# Substitutions in a nanobody designed against an SMI1/KNR4 family protein

## The starting design

The starting design was a 119-residue nanobody (VHH) modelled against the strands and an adjoining helix of an SMI1/KNR4 family protein from Cyanobacteriota.

Target sequence: MQKTDITSFPVPDRVQDDWQFAEVWIEPMLSPPYILLLLGEESGSCRIFDPAKNYTVIFASSTYDEAQHWLLEDEYEPLEGRLSASELQ

Starting nanobody: EVQLVESGGGVVQPGGSLRLSCAASGFTISDHNMYWYRQAAGIERELIASISDRGHTGYVDSVKGRFTISRDNSENTMYLQMNSLRAEDTGLYYCAAFDARRYGAPDYWGQGTLVTVSS

This is the structural model for those sequences.
Amino acid sequence: MQKTDITSFPVPDRVQDDWQFAEVWIEPMLSPPYILLLLGEESGSCRIFDPAKNYTVIFASSTYDEAQHWLLEDEYEPLEGRLSASELQ
Amino acid sequence: EVQLVESGGGVVQPGGSLRLSCAASGFTISDHNMYWYRQAAGIERELIASISDRGHTGYVDSVKGRFTISRDNSENTMYLQMNSLRAEDTGLYYCAAFDARRYGAPDYWGQGTLVTVSS
């Protein structure tokens, strides 16, 4: 029996596996911080997912610079490694 | 009561144009990011365009250059101008409003307006 993963049928974009990189972005003024996921695709396009909204895509753009600008304008910061609660304020 | 109501859907030939409206009542859109999602038969709902509370826009590649999202906070309404329509643009178009500030605010969704592009 073929198992269906989290993707719906048919799901051309996910089946093609066209991503290149992923980033975690945080809005750190909340406790816990609000978290968004950015996925960069082979084409240079980006999508931003919101885990708290069942991974709803909430932004899409043709370039990383557009996605980065959108995140920075809303005061998000890229997360590299671990953010400890003691580092907030 | 809070509502988002889409309008402007219909049947159009390929290459045609439609303008969708999303009117909000019960809240003001000025503090919200606004979105258009599209759902074709048998496919999960997909984001096609977004506009932030400050007017910054984003589009998926399949509609960029053909669709324009805009907002008019004084009319409490968001729009989607759709040009050069193709058969693959057929689907149910939903607007959504998510509070730009963060957690705990409700997400609002419209019920959708149908766009059919057929030859």
């Amino acid at each position: 029996m073929q198992k269906t993963d989290i993707t719906s049928f048919p799901v051309p974009d996910r089946v093609q596996d066209d991503w290149q990189f992923a980033e975690v972005w945080i809005e750190p003024m909340l406790s816990p911080p609000y978290i968004l996921l950015l996925l960069g695709e082979e084409s240079g396009s980006c999508r931003i997912f919101d885990p708290a909204k069942n991974y709803t895509v909430i932004f899409a753009s043709s370039t990383y610079d557009e996605a980065q600008h959108w995140l920075l304008e809303d005061e998000y910061e890229p997360l590299e490694g671990r953010l400890s609660a003691s580092e907030l304020q | 009561e809070v509502q988002l109501v889409e309008s402007g859907g219909g049947v159009v030939q390929p290459g045609g144009s439609l303008r969708l409206s999303c009117a909000a009542s019960g809240f003001t859109i000025s503090d919200h990011n606004m979105y258009w999602y599209r759902q074709a038969a048998g496919i999960e709902r997909e984001l096609i365009a977004s506009i932030s509370d400050r007017g910054h826009t984003g589009y998926v590649d399949s509609v960029k250059g053909r669709f324009t999202i805009s907002r008019d906070n004084s009319e409490n309404t968001m729009y989607l101008q759709m040009n050069s329509l193709r058969a693959e643009d057929t689907g149910l178009y939903y607007c959504a409003a998510f509070d730009a500030r963060r957690y705990g605010a409700p997400d609002y969704w419209g019920q959708g307006t149908l766009v059919t592009v057929s030859s």

Residues are numbered sequentially along each chain, without an antibody scheme. Binder Y35, Y37, L47 and F98 covered the target strand from T56 to F59, and binder Y59 paired its backbone with that of target A60. CDR2 faced the target helix around W70. In CDR3, Y103 lay against target L30, P33 and Y34, while D107 formed a salt bridge with target K53.

All structures and binding changes were computed, and none was checked by experiment. Each trial was compared with the template, the best design up to that point.

## Trial 1: Y35→I/T57→F

Computed binding went down with Y35→I/T57→F, and the template was kept. Binder Y35 had rested on target I58, while binder T57 only grazed target F59. The variant could not be placed reliably, so its contacts offered no explanation.

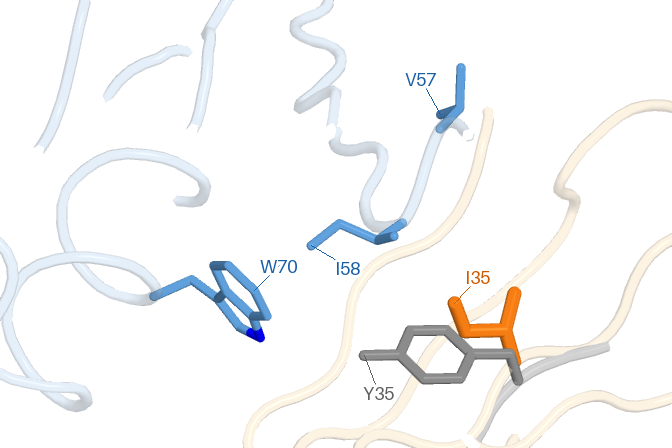
Binder Y35→I near target V57, I58 and W70, with the old side chain gray, the new one orange and target residues blue. Dashes in these pictures mark polar contacts in a single prediction; some don't hold up in repeat predictions, and the text doesn't count them.

## Trial 2: S52→F/G58→F

The pair S52→F/G58→F came out far behind in the prediction. Both small CDR2 residues had been in slight contact with the target, S52 with W70 and E73, and G58 with F59 and A60. Two phenyl rings may have overcrowded this region, although the variant's pose was too uncertain to tell.

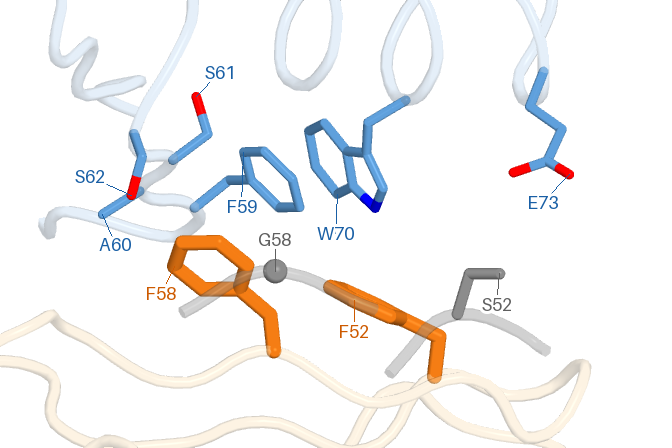
Binder S52→F/G58→F with target F59, A60, W70 and E73.

## Trial 3: R101→K/R102→V

With R101→K/R102→V, predicted affinity was higher, and the variant became the template. In CDR3, R101 had held no lasting contact. K101 lay against target E27, Y34 and Y76 and engaged target D74 through a salt bridge and a hydrogen bond to its backbone. Position 102 stayed marginal, and contacts from binder H56 to target W70 and binder K64 to target S62 were lost. The lysine's fit to this acidic, aromatic patch was a plausible cause, though it was not tested alone.

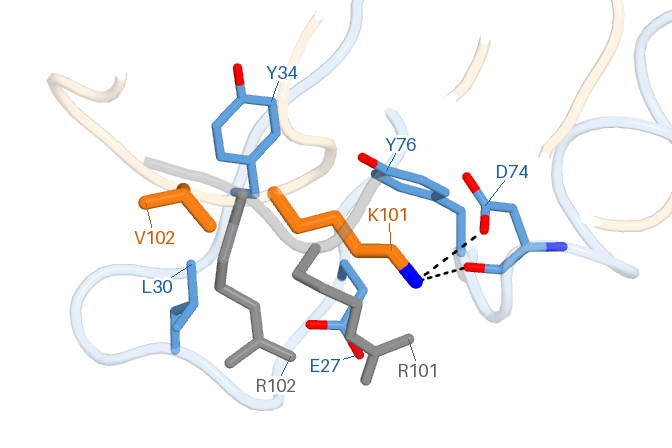
Binder R101→K/R102→V with target E27, Y34, D74 and Y76, the old binder laid onto the new pose.

## Trial 4: Y35→M/H56→Q

Y35→M/H56→Q left computed binding about level and was not adopted. M35 kept only a glancing contact with target I58. Binder H56 had leaned on target E73, whereas Q56 also reached W70 and hydrogen-bonded to H69. A gain on the helix may have offset a loss on the strand, or neither change mattered much.

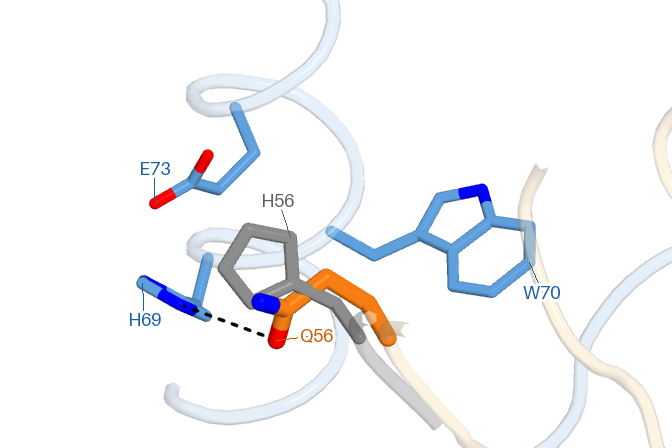
Binder H56→Q with target H69, W70 and E73.

## Trial 5: H56→Y

The modelled interaction got stronger with H56→Y, which was carried forward. In place of the histidine's contact with target E73, the tyrosine lay among target F59, E66, H69 and W70 and hydrogen-bonded to the E66 backbone. Its larger ring probably helped by spanning strand and helix, with the hydroxyl supplying a polar anchor.

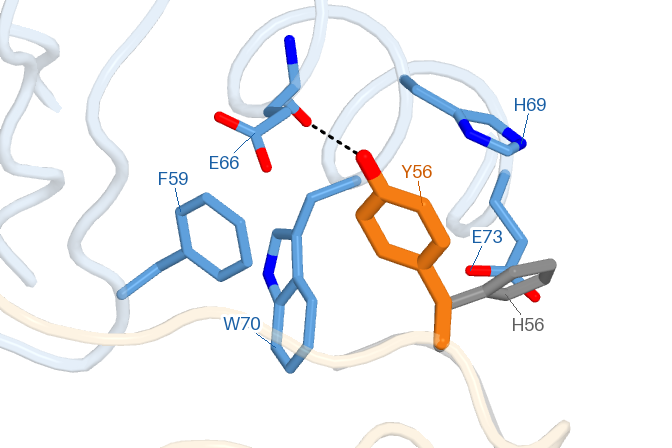
Binder H56→Y with target F59, E66, H69, W70 and E73.

## Trial 6: Y103→I

Predicted affinity was essentially unchanged by Y103→I, so the tyrosine stayed. It had contacted target P32, P33, Y34 and A52 and hydrogen-bonded to the P33 backbone. Isoleucine settled against target L30 and Y34, while binder K101 lost touch with target E27 and Y76. This largely nonpolar patch apparently accepted either hydrophobic side chain.

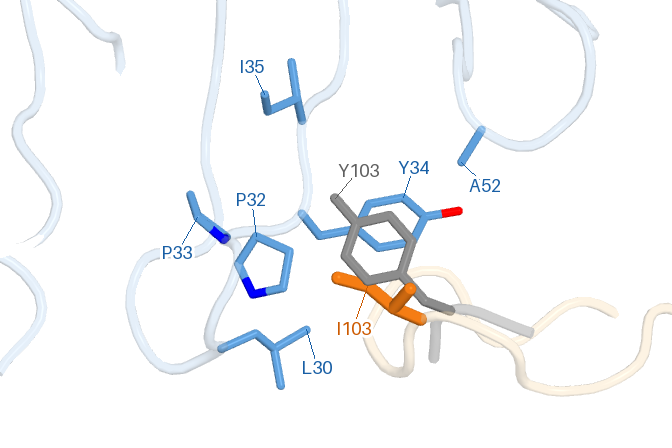
Binder Y103→I with target L30, P32, P33, Y34 and A52.

## Trial 7: Y56→T/A100→T

Y56→T/A100→T was predicted to boost binding and became the template. Binder T56 gave up the tyrosine's broad footprint but kept target W70 and hydrogen-bonded to target E73. Where binder A100 had brushed target Y34, T100 met target I58 and made a backbone hydrogen bond with Y76. Binder D99 also gained a backbone hydrogen bond with target K53, and binder Y103 reached target L30. CDR3 may have been better seated, but the two substitutions' contributions could not be separated.

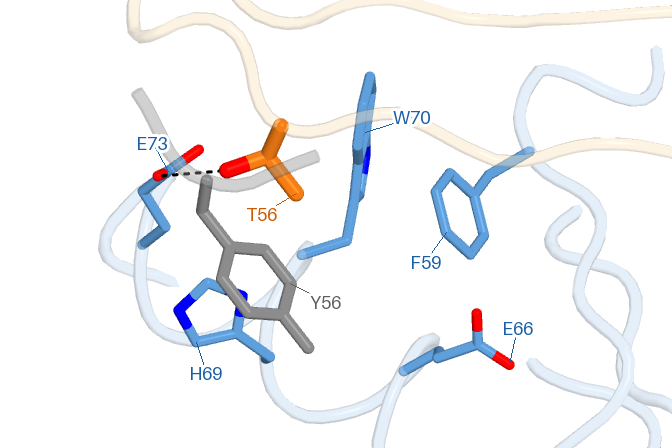
Binder Y56→T with target F59, E66, H69, W70 and E73.

## Trial 8: G58→M

Computed binding went down sharply with G58→M. Methionine made fuller contact with target F59 and A60 than glycine had. However, binder N33 and S50 both came away from target W70, and S50 lost its hydrogen bond to the backbone of target I58. A side chain here probably propped the neighbouring binder surface off the target.

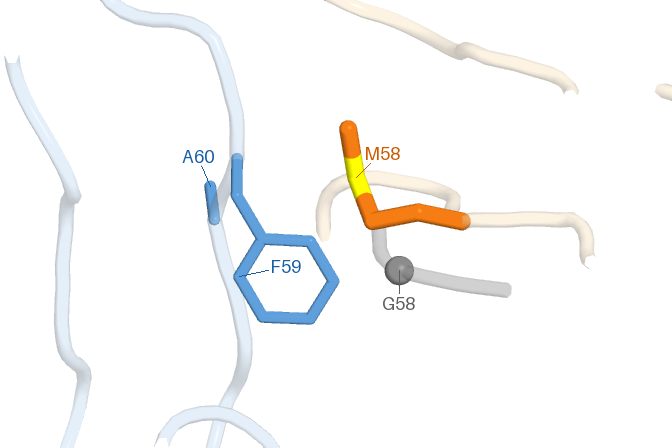
Binder G58→M with target F59 and A60.

## Trial 9: F98→D

After F98→D, the modelled interaction was much weaker. The phenyl ring had covered target K53, T56 and I58, whereas aspartate offered only a salt bridge to K53. Binder D99 lost its backbone hydrogen bond with that lysine, and binder Y103 left target L30. The new charge pair apparently could not replace nonpolar coverage of the strand.

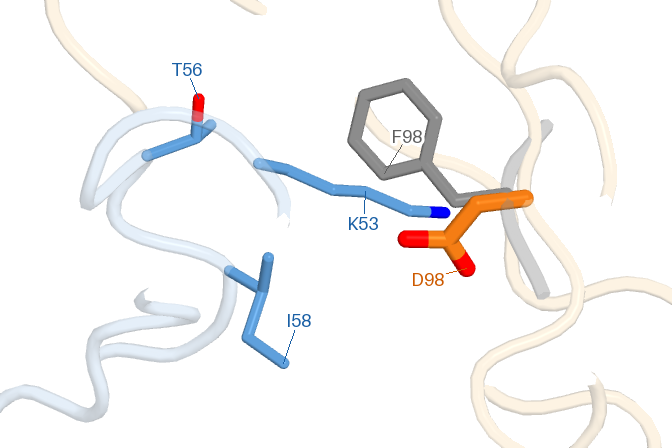
Binder F98→D with target K53, T56 and I58.

## Trial 10: Y35→I/A105→Y

Y35→I/A105→Y came out behind the template in the prediction. I35 still contacted target I58, but Y105 found no stable partner where alanine had skimmed target K53. The contacts of binder N33 and S50 were lost, and target D74 gained both a salt bridge with binder R54 and a nearby like charge in binder D53. Both variants carrying I35 had fallen behind, which cast suspicion on it without isolating it.

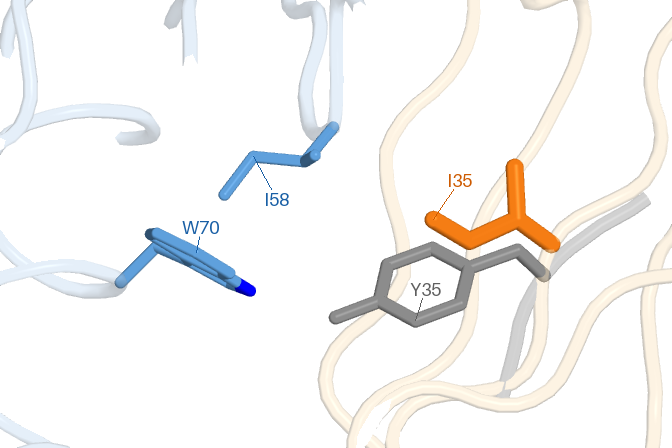
Binder Y35→I with target I58 and W70.

## Trial 11: S50→R/Y103→I

Predicted affinity was far lower for S50→R/Y103→I. No dependable pose emerged, so the new contacts were unknown. Because Y103→I had been neutral on an earlier template, the arginine was the likelier cause. Binder S50 had sat against target W70 while bonding to the I58 backbone, a space probably too tight for a long, charged side chain.

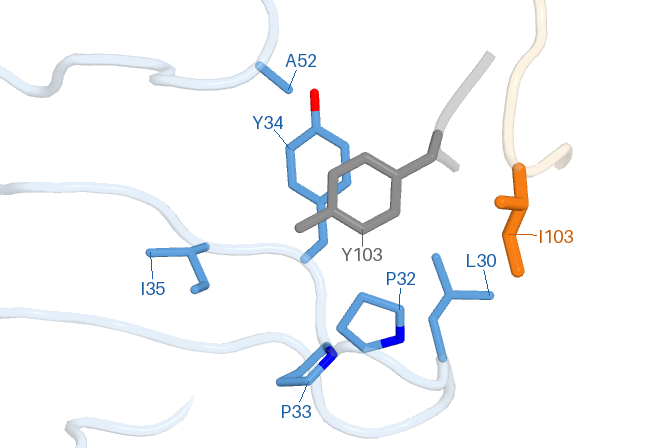
Binder Y103→I with target L30, P32, P33 and Y34, the variant laid onto the earlier design's pose.

## Trial 12: S52→T

S52→T was predicted to diminish binding greatly. In this template, the serine lay against target W70 and hydrogen-bonded to E73. Threonine kept the first contact but lost the bond, and the contacts of binder N33 and S50 disappeared too. Even one added methyl group seemed enough to disturb the fit around the tryptophan.

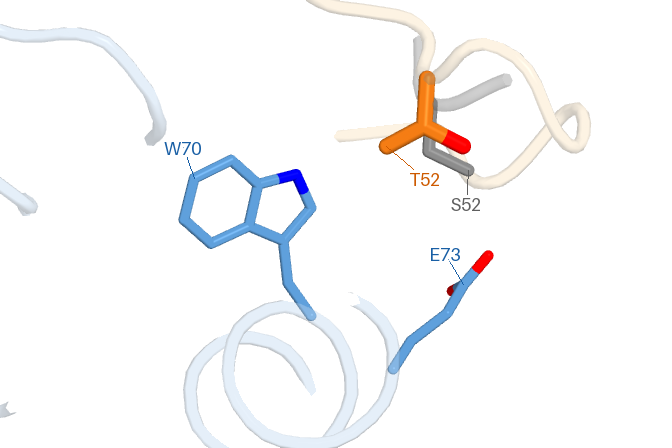
Binder S52→T with target W70 and E73.

## Trial 13: G58→N/F98→L

With G58→N/F98→L, computed binding went down steeply. N58 pressed against target F59, while L98 lost target K53 and only skimmed T56 and I58. Binder N33 and S50 disengaged as they had with G58→M. Crowding at position 58 and thinner coverage at 98 could each have contributed.

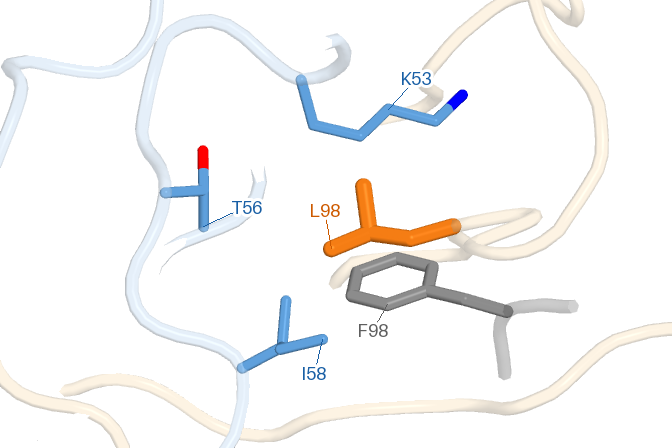
Binder F98→L with target K53, T56 and I58.

## Trial 14: N33→R/K101→W

The modelled interaction got far weaker with N33→R/K101→W. R33 preserved the contact with target W70 and added a salt bridge to D74. W101 lay against target D74 and Y76 but lacked the lysine's salt bridge and its contact with E27. The pose shifted, binder S50 and S52 left target W70, and S50 lost its hydrogen bond. Either larger residue might have forced the move.

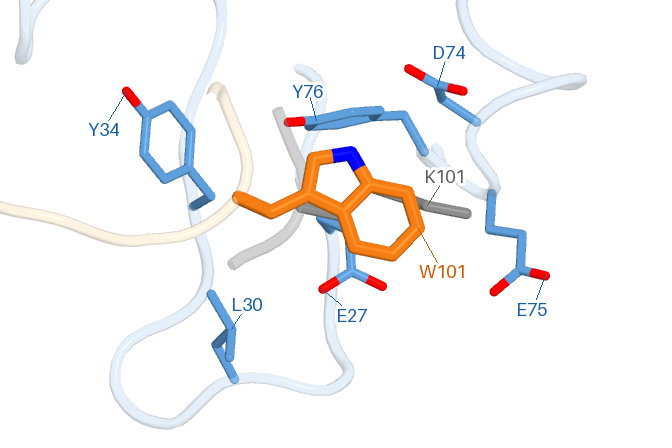
Binder K101→W with target E27, Y34, D74 and Y76.

## Trial 15: D99→E/D107→W

D99→E/D107→W gave a lower predicted affinity. E99 retained the backbone hydrogen bond with target K53. W107 contacted target K53 and T56 but could not form the aspartate's salt bridge. That loss, along with the lost contacts of binder N33 and S50, may have outweighed small gains elsewhere.

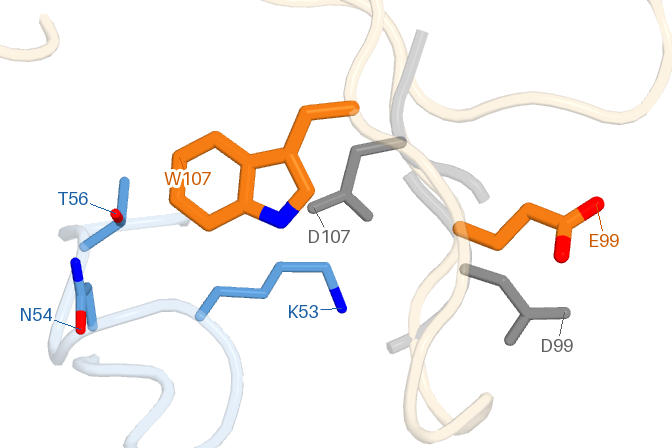
Binder D99→E/D107→W with target K53, N54 and T56.

## Trial 16: S52→Y

The substitution S52→Y came out far behind in the prediction. Tyrosine reached target F59 and W70 and bonded to the I58 backbone, but the serine's hydrogen bond to target E73 was gone. Binder N33 and S50 again lost their contacts, suggesting that the ring made room for itself at its neighbours' expense.

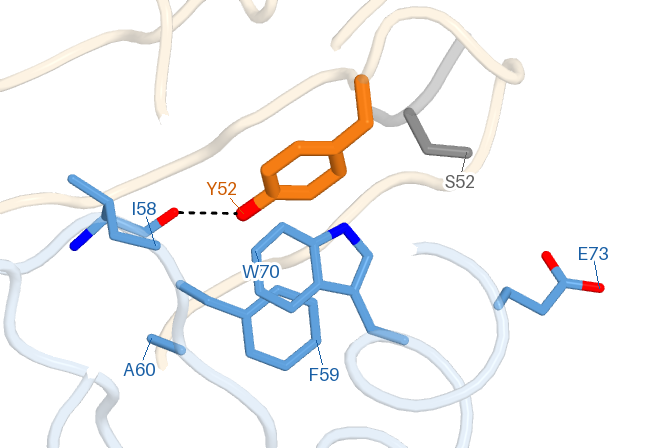
Binder S52→Y with target I58, F59, W70 and E73.

## The final design: H56→T/A100→T/R101→K/R102→V

The best design overall was the template from trial 7. Its predicted affinity was far higher than that of the starting design, and its interface was modelled with confidence.

Final nanobody: EVQLVESGGGVVQPGGSLRLSCAASGFTISDHNMYWYRQAAGIERELIASISDRGTTGYVDSVKGRFTISRDNSENTMYLQMNSLRAEDTGLYYCAAFDTKVYGAPDYWGQGTLVTVSS

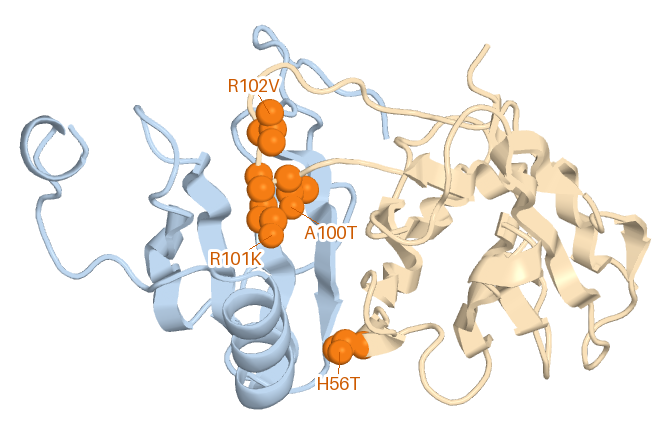
The whole final complex, with the target pale blue, the binder pale orange and side chains that differ from the start as orange spheres.

## What the target wants from a binder

The predictions favored a compact CDR2 against target W70 and the adjacent strand, with serines at binder positions 50 and 52 and glycine at 58. Every variant that enlarged one of these fell far behind, even when the new residue gained contacts. Binder position 56 was more permissive: tyrosine outperformed histidine, and threonine served in the best design alongside T100.

On the target strand around I58, the predictions favored nonpolar cover from phenylalanine at binder position 98 and, less certainly, tyrosine at 35. Binder Y37, L47 and Y59 also held this strand but were never varied. Binder position 103 accepted tyrosine or isoleucine. The favored designs matched charges as well, pairing binder K101 with target D74 and binder D107 with target K53, although neither pair was tested in isolation.

The changes to avoid, by these predictions, were added bulk at binder positions 50, 52 and 58, aspartate at 98, and probably tryptophan in place of either salt-bridging residue.